# Mutating a minibinder against a restriction-modification specificity subunit

A methionine on one of the target's helices lies at the center of this site, within reach of both helices of a 69-residue minibinder. The target is the specificity subunit S of a type I restriction-modification system. Every structure and outcome here comes from prediction rather than measurement.

Target sequence: MKPDNITKYGLLDVCDLIPGKRGKVSEGAYYIYGAGKNTKGTTDKFNCESDTIRLTRKGTVGAVYFHRDPFWMDDDSFRIEPKEMIDKRYLFHWLLMKREEIERCADGDNQPGLSIARLSKIKIDVPDMEYQLKVVKLLDEMSAGLEFFIGNITQIKMLEGKVLSYYNEKIGTALEGETDG

Starting binder: SKEKLKAIRAGLAKSLKVAEEGEDEGLNPMFMIPGSEPRPLSDDELKKVYQELKDIYREAIEIVDKASQ

Predicted starting complex, target first:
């Protein structure tokens, strides 16, 4: 089944990029995220709801993460808010595959940041919503098995050694953008 | 433990079935080739993508089965 109803948009026609805000580290229930995959600490507030796509704009430019829980995002990242024509999980998977092109949208000599002007030149082919949801189902349900396997790889690795290291490289790349937080 | 390995295997088997169903439907995700422009995959490209996906799960299942013996 190939998609028939594909509309070509500019990337920034299908979503808004909203920068975070610098916040204070404090004890609290919410993780703080900046330019990296890992949290910078905790705080007692959040500015991003659950199920938020984060795109790094400084530091490690162009990395994409999907956050399942509310969190505080500082100004080293954008949150991505999809519009009606595109499913949020579909957009997340698309961004993962375009990571290299997005990284090339970095601009500036001394401290590169993600350029909105360069991002505006990226195109996205958007099929109808029914098709998007079928692709999301495929990718998310396949990934669930891999995530569970990877989360338990240490127990399995003790029994299989060399094969596990090769397999971790392949599977780890496929799951790179997922986060618990 | 045996229960954890059984659960891991069941998850992998479910994921493999999902990939097989996507393949049977000819579902074309348009962006499964890393480093390539997103576009509908050719029939040959789609076959290769689904074969690689299925192989990942089959190899993981073999690892779990070996660990369970």
């Amino acid at each position: 089944m190939k998609p028939d109803n594909i509309t070509k948009y500019g990337l920034l026609d299908v979503c808004d990029l909203i920068p975070g805000k610098r916040g204070k580290v404090s004890e609290g229930a919410y993780y703080i995220y900046g330019a990296g995959k890992n949290t910078k600490g905790t705080t007692d507030k959040f500015n991003c709801e659950s199920d938020t796509i984060r795109l790094t704009r400084k530091g490690t430019v162009g990395a994409v993460y999907f956050h399942r829980d509310p969190f505080w995002m500082d100004d080293d990242s954008f949150r991505i808010e999809p519009k009606e024509m595109i499913d949020k999980r579909y957009l997340f998977h698309w961004l993962l595959m375009k990571r290299e092109e997005i990284e090339r949208c970095a601009d500036g000599d001394n401290q590169p940041g993600l350029s909105i002007a360069r991002l505006s030149k990226i195109k996205i082919d958007v099929p109808d919503m029914e098709y998007q949801l079928k692709v999301v189902k495929l990718l998310d349900e396949m990934s669930a098995g891999l995530e569970f396997f990877i989360g338990n790889i240490t127990q399995i690795k003790m029994l299989e050694g060399k094969v596990l290291s090769y397999y971790n490289e392949k599977i780890g790349t496929a799951l790179e953008g997922e986060t618990d937080g | 433990s045996k229960e954890k390995l059984k659960a891991i295997r069941a998850g992998l088997a479910k994921s493999l079935k999902v990939a097989e169903e996507g393949e049977d439907e000819g579902l074309n995700p348009m962006f499964m080739i890393p480093g390539s422009e997103p576009r509908p995959l050719s029939d040959d490209e789609l076959k290769k993508v689904y074969q690689e996906l299925k192989d990942i799960y089959r190899e993981a299942i073999e690892i779990v089965d070996k660990a369970s013996q």

That methionine is M142. Binder helix 1 runs along the target from L138 to N152, with helix 2 beside it, while the connecting loop reaches the target's N-terminus and a patch around W94. Each variant is compared with the working design, the best sequence so far.

## P38S

P38S is predicted to favor binding. The proline, in the binder's loop, rests against target W94 and K98. Serine gives up K98 but stays against W94 and hydrogen-bonds to both it and the backbone of target D125. These polar contacts may explain the gain, and the mutation is carried forward.

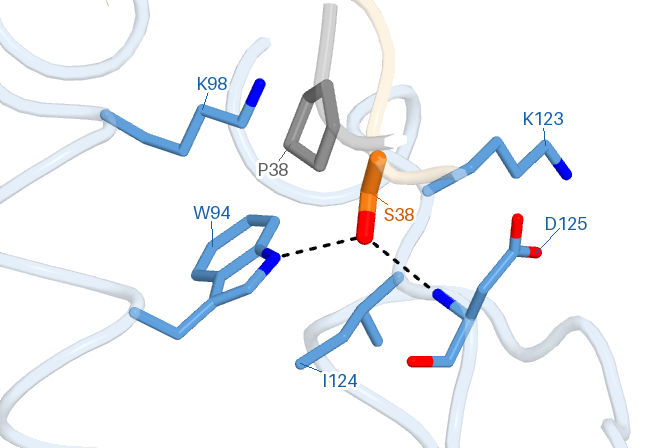
P38S, with the old side chain in gray, the new one in orange, and target W94, K98, I124 and D125 in blue. These views use one predicted model apiece and draw its polar contacts as dashes; only those that persist from model to model count as bonds in the text.

## L53W

L53W likely makes the binder tighter than the working design. On helix 2, leucine contacts target M142 and I171, whereas tryptophan contacts M142 and L139. The broad indole ring plausibly covers this hydrophobic surface better, even though binder L27 loses target V135 and binder I56 loses target L146. W53 joins the working design.

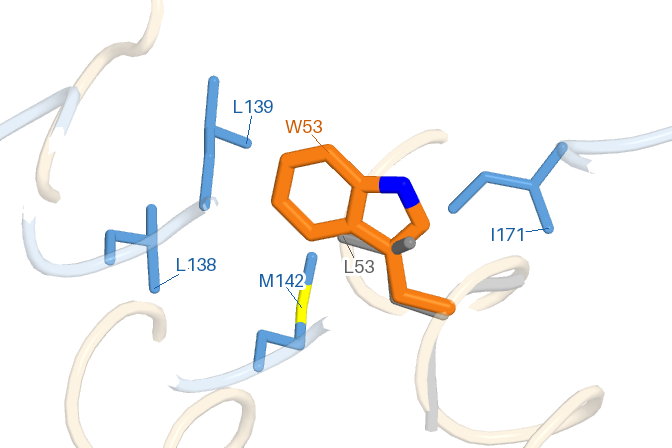
L53W beside target L138, L139, M142 and I171.

## G11Q and D43E

With G11Q and D43E built in, the target is expected to find the binder a looser partner. On helix 1, glycine only grazes target G145, while glutamine lies against G145 and F148, and binder L12 shifts from target L146 to G145. On helix 2, D43E loses a faint contact with target K2. A side chain at position 11 may crowd the closely approaching helices, but neither mutation is tested alone. Both are dropped.

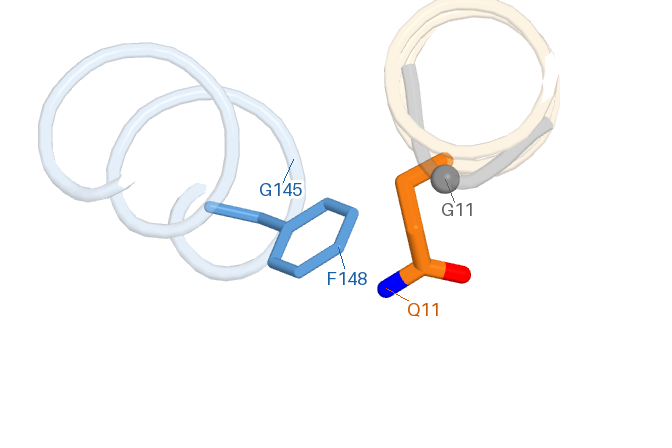
G11Q with target G145 and F148.

## L5F and S15E

The variant carrying L5F and S15E is likely far looser than the working design. Both sit on helix 1, where position 5 contacts target I156 before and after. Binder S15 nestles against target M142 and hydrogen-bonds to the backbone of M142 and G145, whereas glutamate merely touches G145. Being longer and charged, it cannot replace a hydroxyl as a donor to backbone carbonyls, which makes S15E the likelier cause. Neither is kept.

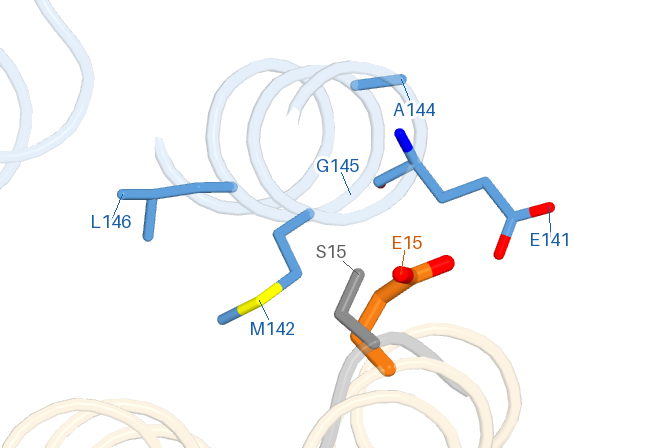
S15E facing target E141, M142, G145 and L146.

## I8Y and G22Y

With I8Y and G22Y, the binder likely ranks below the working design. On helix 1, I8 fits among target F148, F149, N152 and I156. Tyrosine loses I156 and adds a hydrogen bond to the N152 backbone, while binder K4 loses its own bond to N152. Binder Y22 settles onto target L138, which glycine hardly reaches, and binder Y50 loses that contact. The new rings may displace existing partners, and the pair is set aside.

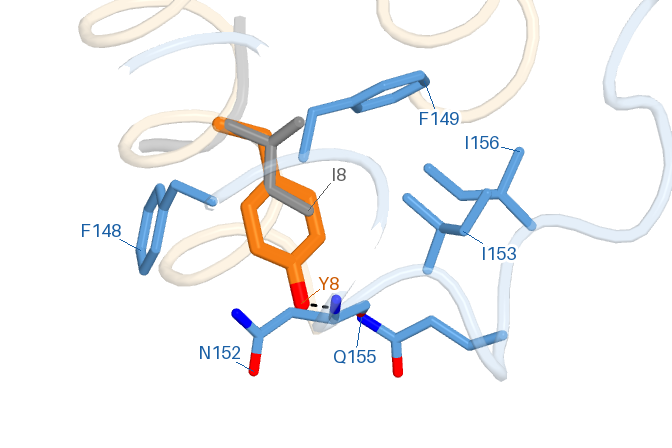
I8Y among target F148, F149, N152 and I156.

## I56E

I56E leaves the modelled association with the target essentially unchanged. This helix 2 isoleucine touches target Y166, K170 and I171, and glutamate retains only K170. The lost hydrophobic contacts apparently contribute little. The working design keeps I56.

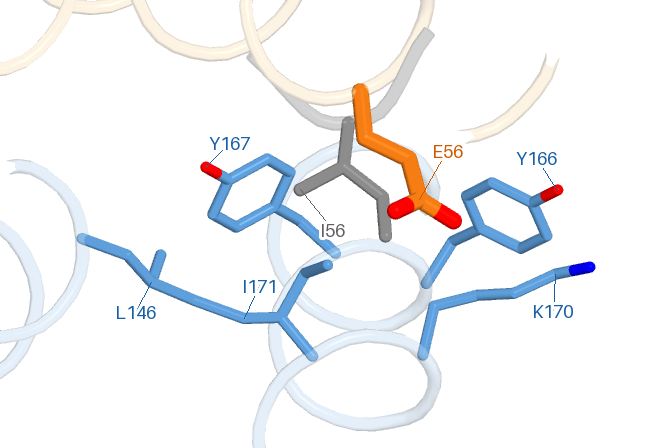
I56E near target L146, Y166, K170 and I171.

## P40I and K66E

Together, P40I and K66E are predicted to be neutral for binding. In the loop, P40 contacts target I6, and isoleucine extends that to target K2 and P3. On helix 2, K66E removes a glancing contact with target M158. Extra contact near the target's N-terminus brings no evident benefit in this pairing, and neither mutation is adopted.

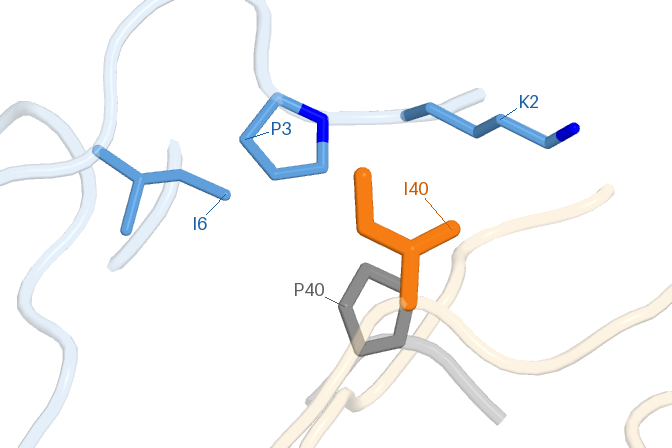
P40I with target K2, P3 and I6.

## Y50L

Y50L likely makes the binder much looser. The helix 2 tyrosine leans on target L138, while leucine finds no lasting contact. Binder W53 also loses target L139, and binder M32 loses target M97. The ring seems to supply reach that leucine lacks, and it may brace neighboring side chains as well. Y50 stays.

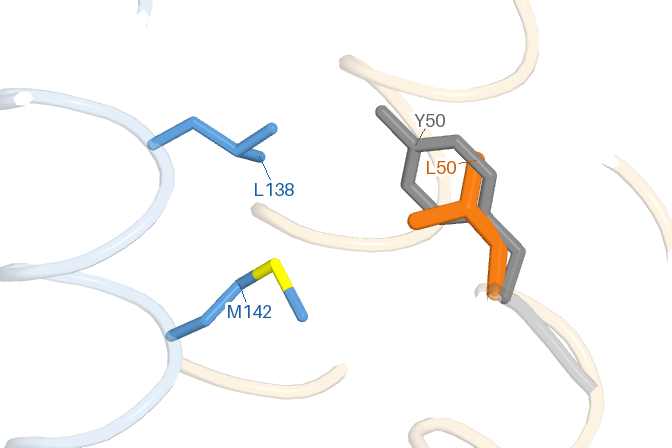
Y50L opposite target L138 and M142.

## A7R and F31S

Given A7R and F31S, the target is expected to find the binder much the same partner. Position 7, on helix 1, contacts target F148 either way. In the loop, F31 sits among target Y90, H93, W94, M97, V135 and L139, whereas serine only hydrogen-bonds to W94, and binder S38 loses its bond there. However, binder M32 now meets Y90, H93 and W94, so it may compensate for the missing ring. The pair is not carried forward.

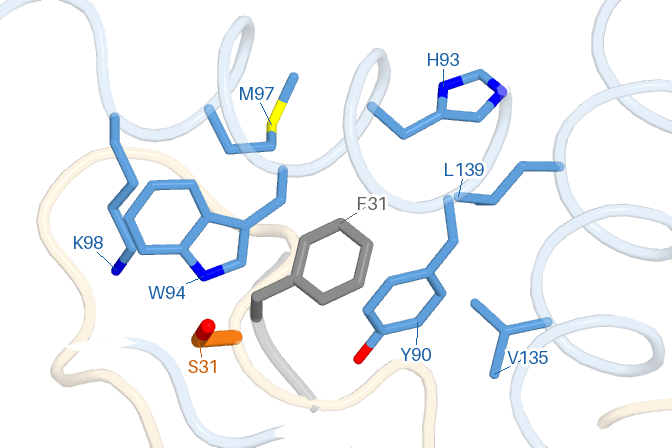
F31S amid target Y90, H93, W94, M97, V135 and L139.

## F31L

The F31L variant is likely looser than the working design. Leucine keeps target Y90, H93, W94 and V135 but loses M97 and L139, and binder M32 loses L139 too. One reading is that leucine fills the pocket less well than phenylalanine, yet, unlike serine, leaves no room for M32 to move in. F31 is retained.

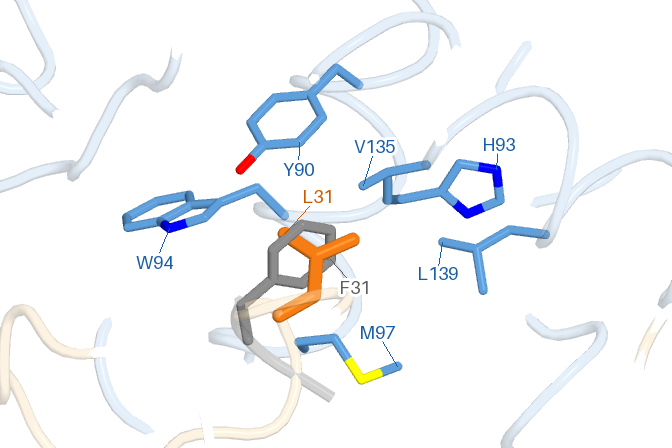
F31L with target Y90, H93, W94, M97, V135 and L139.

## V49F and Y57F

With V49F and Y57F, the binder likely ranks above the working design. Both lie on helix 2. V49 has no stable contact with the target, but phenylalanine reaches M142. Binder F57 stays against M142, giving up tyrosine's hydrogen bond to that residue's backbone and its contact with target L146. Binder I56 picks up L146, and the backbone of binder E37 gains a hydrogen bond to target K98.

Methionine pairs well with aromatic rings, so enclosing M142 may drive the gain, though neither mutation can be credited alone. Both enter the working design.

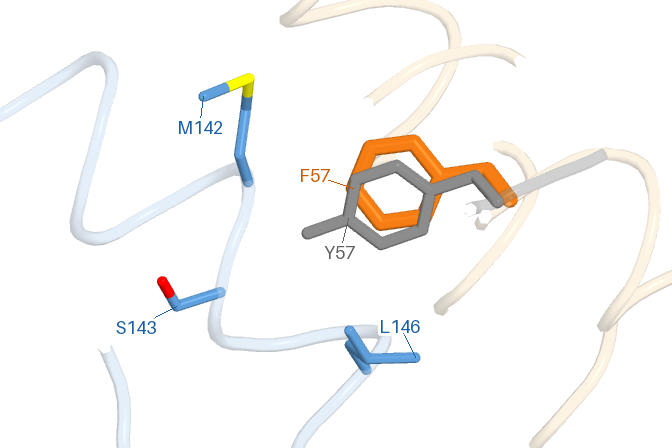
Y57F beside target M142, S143 and L146.

## S15N and W53L

S15N and W53L together greatly weaken the predicted association. Binder S15 hydrogen-bonds to the backbone of target E141, M142 and G145, a stretch that asparagine only skims. Binder L53 keeps target M142 but loses tryptophan's contact with A174, and binder A19 and F49 both come away from M142. Earlier variants cast suspicion on both changes, so they may share the cost. Both are rejected.

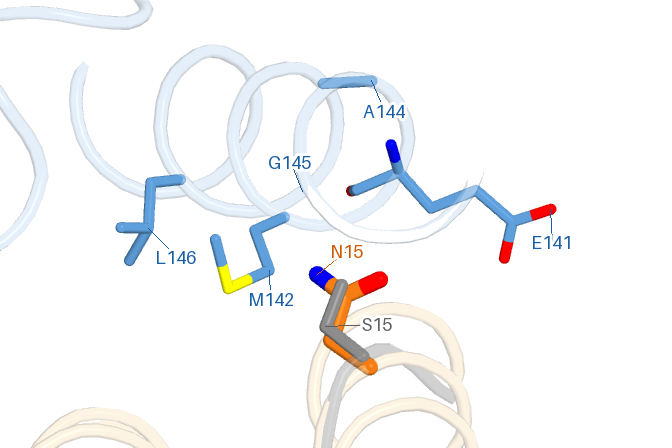
S15N facing target E141, M142, G145 and L146.

## A60I

A60I is predicted to be neutral for binding. On helix 2, isoleucine keeps alanine's contact with target F149 and adds V163, but binder I63 loses F149. The larger side chain may simply redistribute the packing. A60 remains.

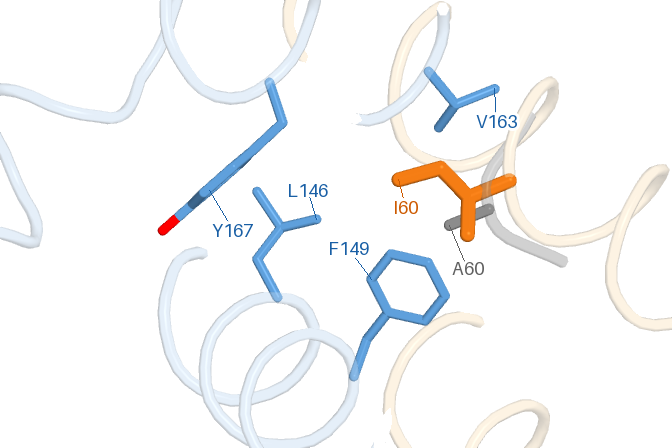
A60I near target L146, F149, V163 and Y167.

## R39P

R39P likely makes the binder neither tighter nor looser. The loop arginine brushes target D125, and proline sits more fully against it. Binder M30 gains target Y131, while the binder E37 backbone loses its bond to target K98. These changes may offset each other, and R39 is kept.

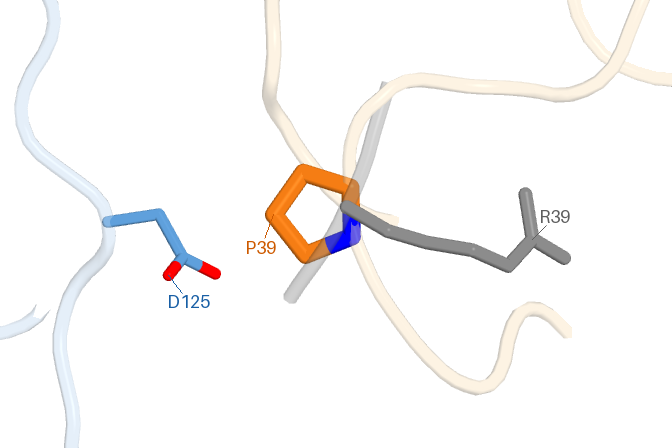
R39P next to target D125.

## I56K

With I56K introduced, the target is expected to find the binder a roughly unchanged partner. Lysine preserves isoleucine's contact with target L146, presumably through its aliphatic stem, and its backbone hydrogen-bonds to target Y166. Position 56 thus appears to tolerate either charge. I56 stays.

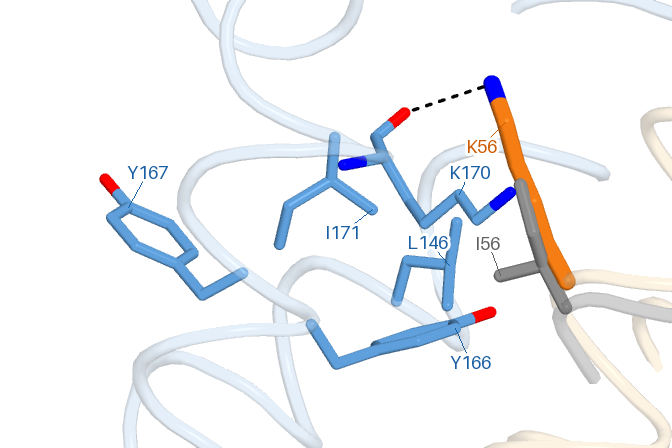
I56K near target L146, Y166, K170 and I171.

## The resulting design

The best design overall carries P38S, V49F, L53W and Y57F. It is predicted to bind far better than the starting binder, and its interface is modelled with confidence.

Final binder: SKEKLKAIRAGLAKSLKVAEEGEDEGLNPMFMIPGSESRPLSDDELKKFYQEWKDIFREAIEIVDKASQ

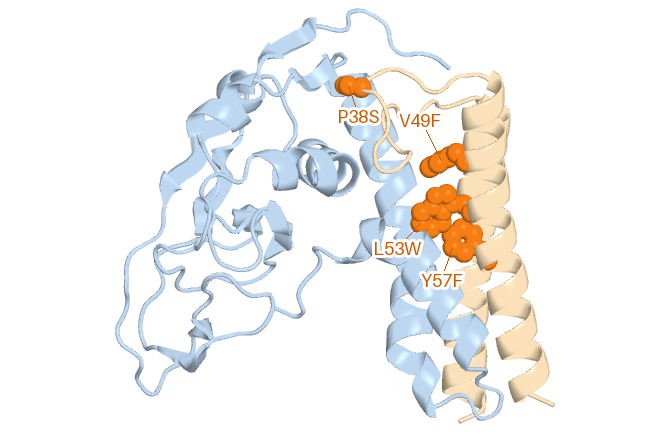
The final complex, with the target in pale blue, the binder in pale orange, and side chains that differ from the start as orange spheres.

## What this target wants

The predictions favor aromatic residues on binder helix 2: F49, W53 and F57 around target M142, and Y50 against target L138. On helix 1, they favor a small hydroxyl at position 15 to bond with the target backbone, while I8 and L12 supply aliphatic cover for target F149. In the loop, phenylalanine is preferred to leucine at 31, although serine is tolerated alongside A7R. Serine is preferred to proline at 38, but its contacts do not persist in the final model, so the reason is uncertain.

The predictions argue most strongly against leucine at binder position 50 and, with the caveat that these come in paired mutations, against larger residues at 15. Added bulk at 8, 11 and 22 is suspect with the same caveat. The changes tried at 39, 40, 56, 60 and 66 make little computed difference, even where they add contacts.